The target was the bacterial UPF0102 protein UY78_C0012G0010.

Target sequence: MPSPKRQIGDLGEGVACKYLETKGFRILERNYLRKWGEIDIVAEKAKTLYFVEVKTVSREPREMAASPISRGEPGSGHRPEENVHYRKVQRLRRAIQTYILDRKIKDSQEWQFDIVCVYLDEANKKAKVEVLENIIL

Starting minibinder: QPPSTPEGFMRYFEMLVRRAARLNDELRRLLREAARAGGRERAELLRRAAEVARQILEALLQLPN

In silico complex, binder last:
Amino acid sequence: MPSPKRQIGDLGEGVACKYLETKGFRILERNYLRKWGEIDIVAEKAKTLYFVEVKTVSREPREMAASPISRGEPGSGHRPEENVHYRKVQRLRRAIQTYILDRKIKDSQEWQFDIVCVYLDEANKKAKVEVLENIIL
Amino acid sequence: QPPSTPEGFMRYFEMLVRRAARLNDELRRLLREAARAGGRERAELLRRAAEVARQILEALLQLPN
């Protein structure tokens, strides 16, 4: 059974895909996985490719016992989240590069990296979405 | 720091997202200006852009997955 954090992330990805589709994007792939990195969503709109990372937070009170940010050991001299995030950015860059090669994407193909931020209110069955467009990696 | 309540985490998340958005707008502005500049001015604009890009990544590294 996935952790509460993973369950929230899976819900957030679903919301992100639905949001993108309502904005005219076509979802090409979800959870593109390689040993060296992953891409949450690959989408297309108006001849541009979008590599998308989904970031999710939930208002659900029962999630408080396992804080998404502080799940690691408290008070250590080393911040586990910082190390994980550096590796994730590296893995994301490698995954995008691999996707371009694997799918034989032309050098002339326009693409960008976006972050879709999902704010879940599961109790009220609501979601808010914000997009950070064209983030430089 | 990150707060320990659900309402606090939501506000912290929103704060980081808004900061990243403002920084990304500034980064794009700096890059546009650098594209039209040369010499020392261009070099300084690109240096500022690199620092802004680093700050964007730092803010995004704090967001939950």

All structures and binding effects described here were computed, not measured.

The first mutant, Y12L, replaced a tyrosine in the binder's first helix that had no lasting contact with the target. Its predicted binding was about the same as that of the starting design, which remained the reference. Leu12 reached target Ile69, apparently to little effect.

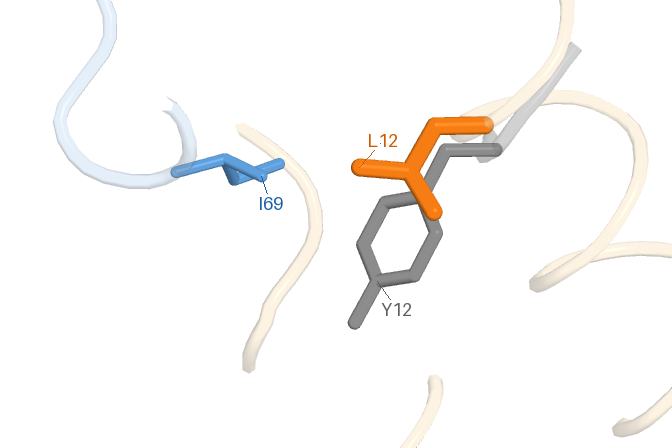
Y12L beside target Ile69, with the old side chain gray, the new one orange and the target's residues blue. Dashes in these pictures mark polar contacts in a single prediction; only those that persist from model to model count as bonds in the text.

V17A shortened a first-helix valine that lay against target Cys117 and Leu132. Modelled affinity was neither raised nor lowered. Ala17 kept only Leu132, and binder Phe13 lost target Cys117 and Tyr119. New contacts, including a salt bridge from binder Glu7 to target Arg59, may have compensated.

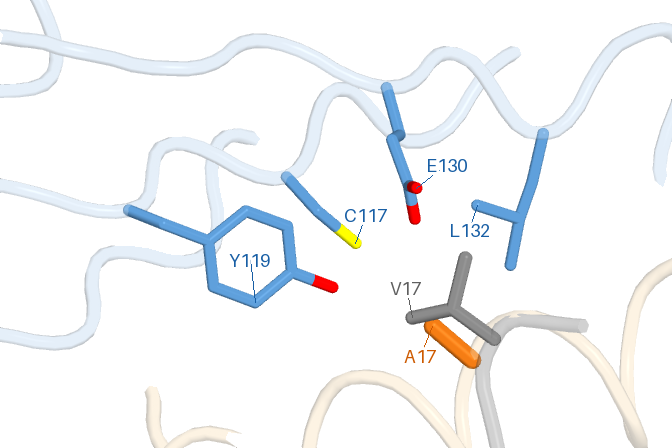
V17A with target Cys117, Tyr119, Glu130 and Leu132.

I56L altered a second-helix isoleucine with no regular partner on the target. Stronger binding was predicted, and this mutant became the reference. Leu56 only grazed target Ile135, so the gain may have come from leucine's greater preference for helices.

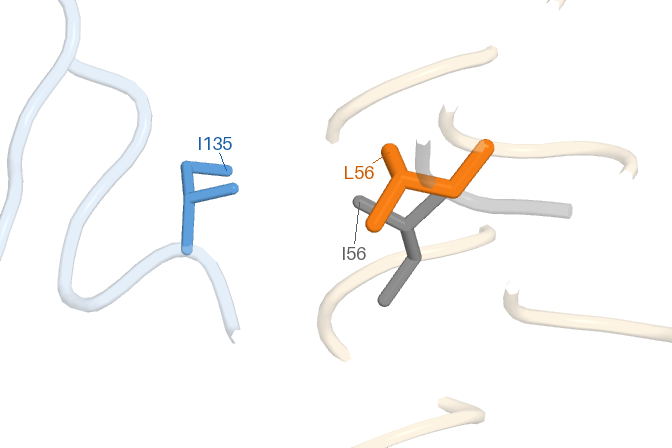
I56L with target Ile135.

M10F replaced a first-helix methionine resting on target Val57, Arg59 and Tyr119. The mutant was expected to bind about as well as the reference and was not retained. Phe10 added target Ser58 and Leu120 to those contacts, suggesting room for a ring but no need for one.

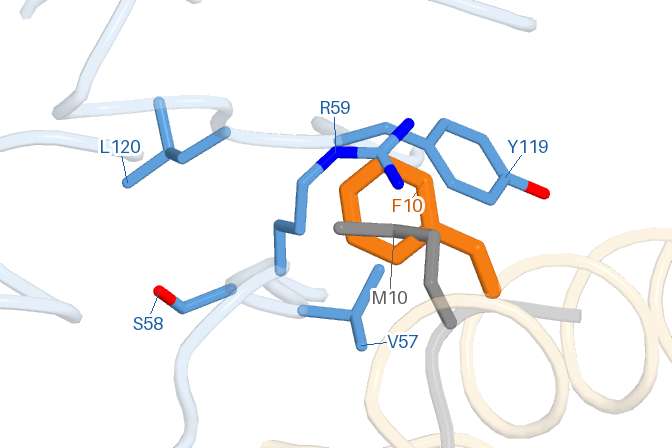
M10F with target Val57, Ser58, Arg59, Tyr119 and Leu120.

E14K+L61M changed both helices. Binder Glu14 had touched target Tyr119 and paired with Lys128, while Leu61 lay against target His85 and Lys88. Computed affinity was essentially unchanged, and the reference stood. Both new side chains preserved the packing, and the lost salt bridge appeared dispensable.

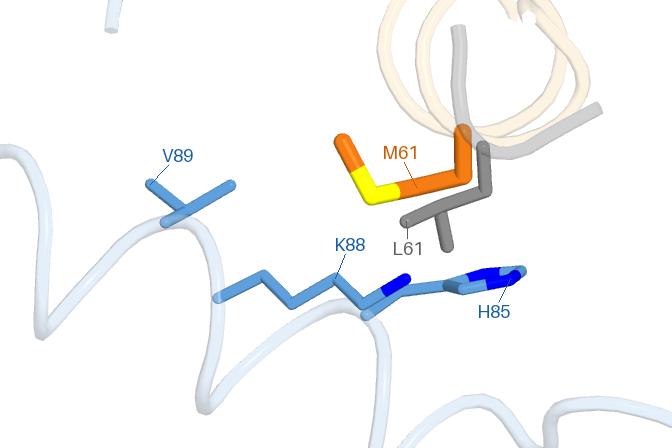
L61M with target His85, Lys88 and Val89.

R28L removed a first-helix arginine that leaned on target Ile136. Predicted binding was on par with the reference, so Arg28 stayed. Leucine met the same isoleucine, implying that this contact depended on hydrocarbon more than charge.

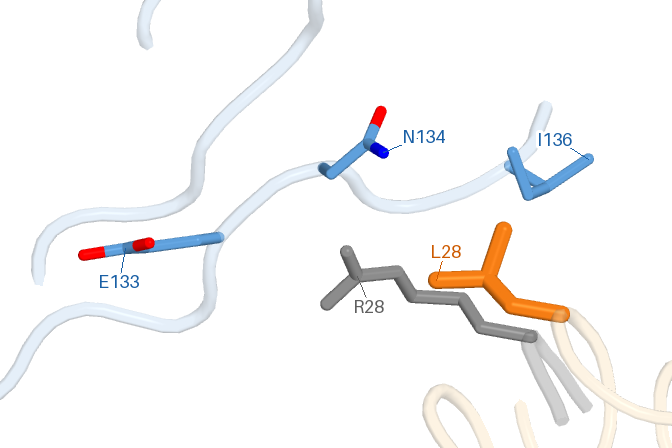
R28L with target Glu133, Asn134 and Ile136.

T5S+L61D altered a loop threonine that brushed target Met64 and the leucine beside target His85 and Lys88. The mutant was predicted to bind about equally well and was set aside. Ser5 made no persistent contact. Asp61 kept His85 and formed a salt bridge with Lys88, perhaps offsetting the loss of nonpolar surface.

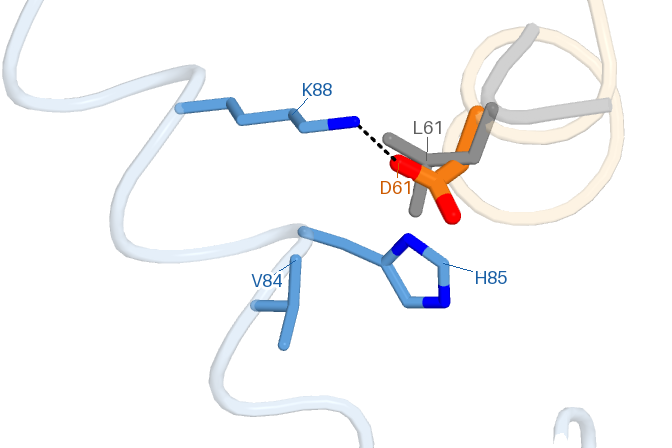
L61D with target Val84, His85 and Lys88.

S4T added a methyl group to a loop serine in marginal contact with target Met64. Modelled affinity neither rose nor fell, and serine was kept. Thr4 had no stable partner, consistent with a peripheral position.

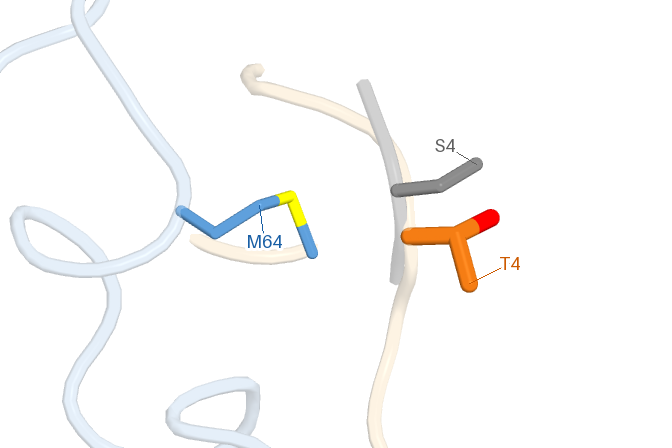
S4T with target Met64.

F13L+E14P changed adjacent first-helix residues. Phe13 had nestled among target Lys55, Val57, Cys117 and Tyr119, and Glu14 had engaged target Tyr119 and Lys128. Weaker binding was predicted. Leu13 retained only Val57 and Tyr119, Pro14 only Tyr119, and the second helix lost contacts with target Lys88, Val89 and Ile115. Since the mutant carrying Lys14 had managed without the salt bridge, the missing ring or helix distortion by proline was the likelier cause.

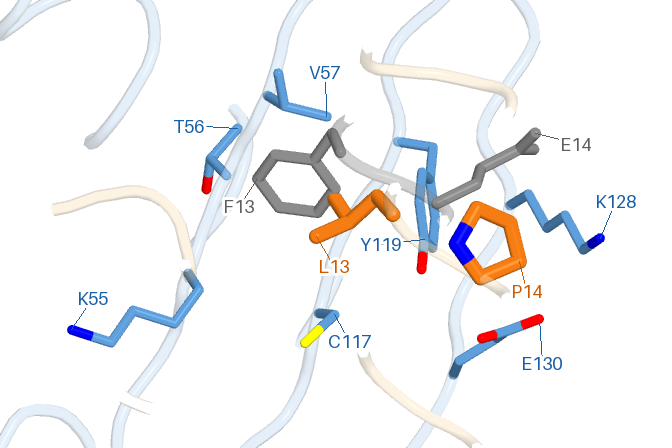
F13L+E14P with target residues including Lys55, Val57, Cys117, Tyr119 and Lys128.

F9M replaced a first-helix phenylalanine that contacted target Val57 and Met64. The mutant was predicted to bind better and became the reference, carrying I56L with it. Met9 merely skimmed Val57, so direct contacts did not explain the gain. A flexible side chain may have let its neighbours settle more comfortably.

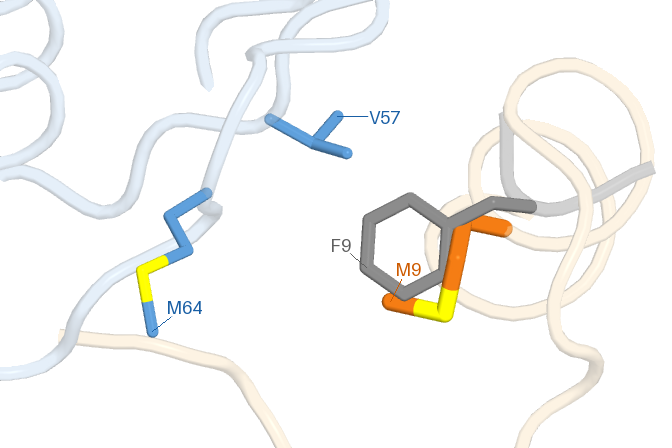
F9M with target Val57 and Met64.

P6L+N24H altered two distant sites on the first helix. Pro6 had rested on target Arg59 and Pro61, while Asn24 touched target Ile135 and hydrogen-bonded to the backbone of Glu133 and Asn134. Computed affinity fell sharply. The binder could no longer be placed reliably, leaving its new contacts unknown. Histidine may have failed to reproduce the amide's bonding geometry, although losing the proline could also have contributed.

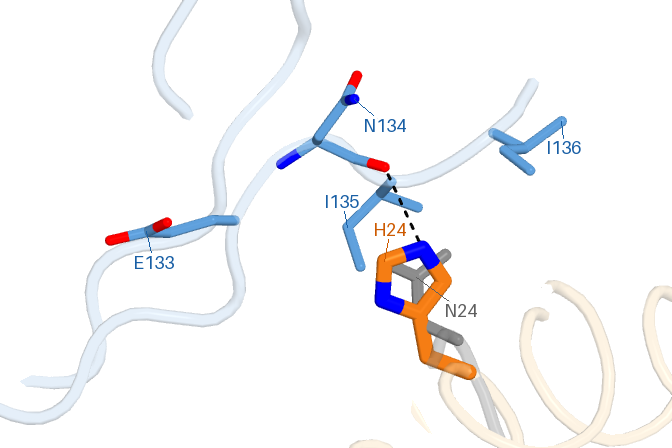
N24H with target Glu133, Asn134, Ile135 and Ile136.

V17T+L57T put a hydroxyl group on each helix. Val17 had contacted target Cys117, Glu130 and Leu132, and Leu57 had met target Val89. Binding was expected to be weaker than for the reference. Thr17 exchanged Cys117 for a hydrogen bond to target Tyr119, Thr57 shifted to target His85, and binder Pro6 and Asn65 lost target Arg59 and Lys55, respectively. Polar groups may have unsettled the nonpolar fit, but neither mutation was tested alone.

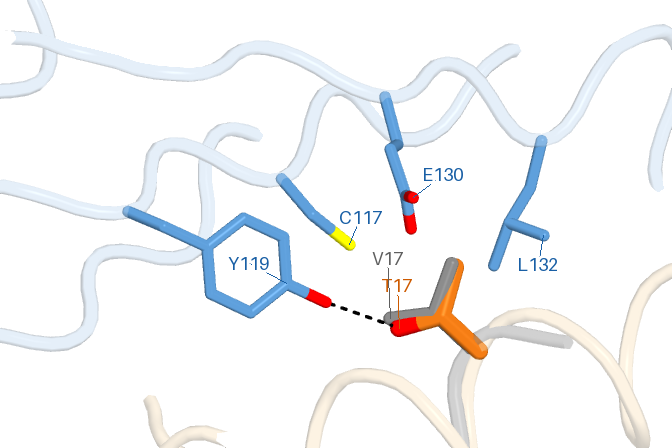
V17T with target Cys117, Tyr119, Glu130 and Leu132.

N65W replaced the binder's terminal asparagine, which hydrogen-bonded to target Lys55. The mutant was predicted to bind less well. Trp65 spread across target Glu53, Lys55 and Lys88, where a bulky ring among charged side chains was probably a poor exchange for the hydrogen bond.

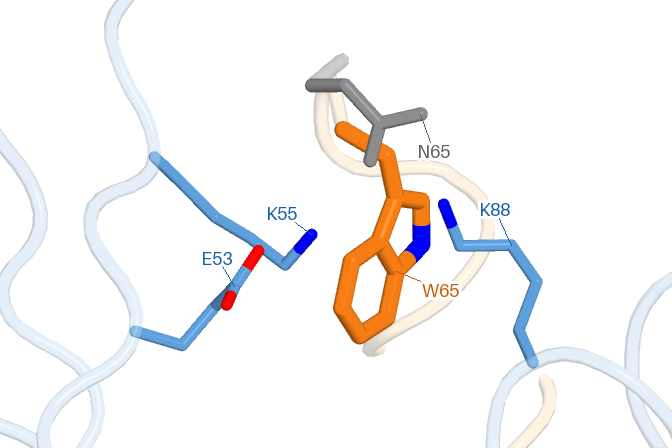
N65W with target Glu53, Lys55 and Lys88.

L57N+L61N removed two second-helix leucines, the first against target Val89 and the second against target His85 and Lys88. Modelled affinity held level, and the reference was unchanged. Asn57 hydrogen-bonded to His85, while Asn61 made only glancing contacts. The new bond, along with a salt bridge from binder Glu7 to target Arg59, may have balanced the lost packing.

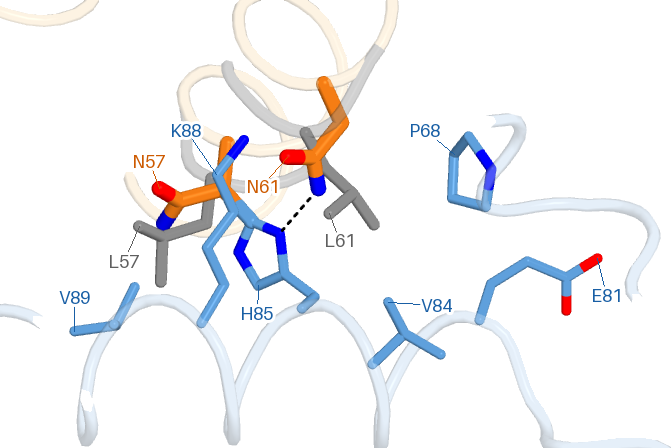
L57N+L61N with target residues including Pro68, His85, Lys88 and Val89.

F13D substituted a carboxylate for the first-helix ring that now touched target Lys55, Thr56, Val57, Cys117 and Tyr119. Far weaker binding was predicted. Asp13 kept only Val57 of these and paired with target Arg62, while binder Ala20 lost target Leu132. The salt bridge apparently could not repay the loss of broad aromatic packing and the cost of drawing a charge out of water.

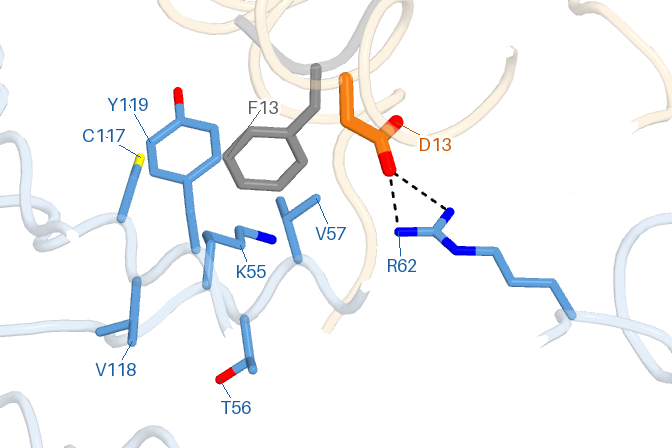
F13D with target residues including Lys55, Val57, Arg62, Cys117 and Tyr119.

P64Q changed a proline in the binder's tail that lightly touched target Lys55 and Thr56. The mutant was computed to bind worse. Gln64 hydrogen-bonded to target Glu53, but binder Asn65 lost its bond to Lys55. Proline's rigidity had plausibly helped to position the tail.

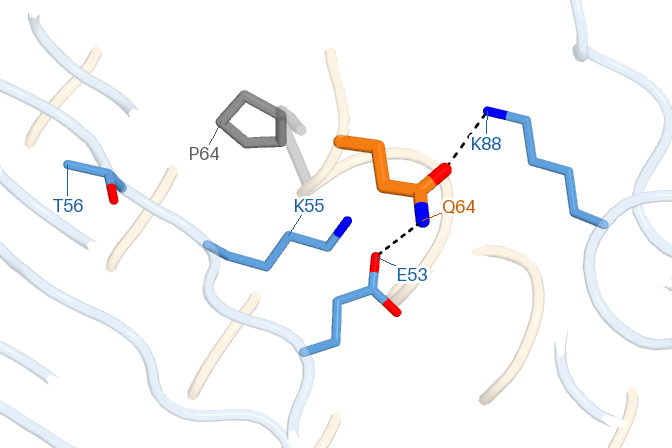
P64Q with target Glu53, Lys55, Thr56 and Lys88.

A53K+L63M replaced a second-helix alanine lacking any consistent target contact and a tail leucine lying against target Lys55. Predicted affinity rose, and both mutations entered the reference. Met63 kept the lysine contact, while Lys53 reached target Leu137 and hydrogen-bonded to its backbone, despite the like charge of target Arg93 nearby. That added reach may have explained the gain, though the two contributions were not separated.

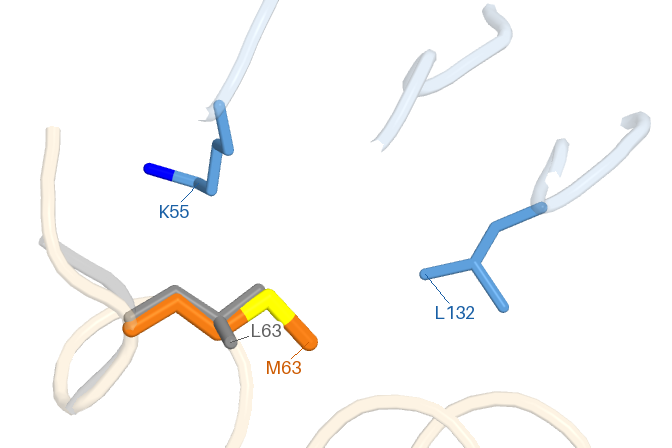
L63M with target Lys55 and Leu132.

E7D shortened a first-helix glutamate that only just reached target Arg59. Expected binding matched that of the reference, and Glu7 stayed. Asp7 formed a salt bridge with the arginine, but such pairs often contribute little when exposed to water, as this one may have been.

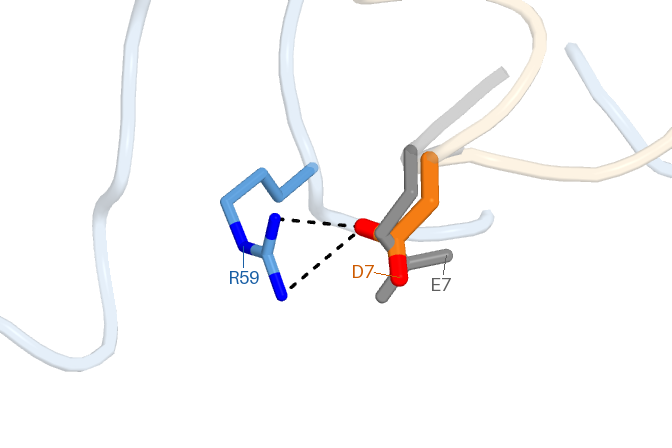
E7D with target Arg59.

The best design combined F9M+A53K+I56L+L63M and was predicted to bind far better than the starting minibinder, with a confidently modelled interface.

Final sequence: QPPSTPEGMMRYFEMLVRRAARLNDELRRLLREAARAGGRERAELLRRAAEVKRQLLEALLQMPN

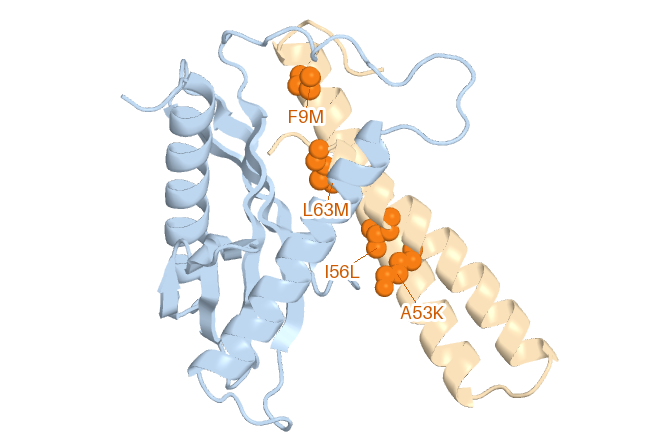
The final complex, with the target pale blue, the binder pale orange and the side chains that differ from the start as orange spheres.

Overall, the predictions favored a nonpolar first-helix face, with Met10, Phe13 and Val17 covering target Val57, Cys117, Tyr119 and Leu132. An aromatic ring suited position 13, whereas position 10 accepted phenylalanine and position 17 alanine. Further along, the amide of binder Asn24 bonded to the backbone of target Glu133, Asn134 and Ile136, with binder Leu27 and Arg28 also resting on Ile136. Methionine was preferred at position 9, leucine at 56, and lysine at 53 together with methionine at 63. Position 61, facing target His85 and Lys88, tolerated varied chemistry, and extra salt bridges brought no evident benefit. The predictions disfavored aspartate at 13, glutamine in place of Pro64 and tryptophan at 65, as well as the paired mutations P6L+N24H, F13L+E14P and V17T+L57T.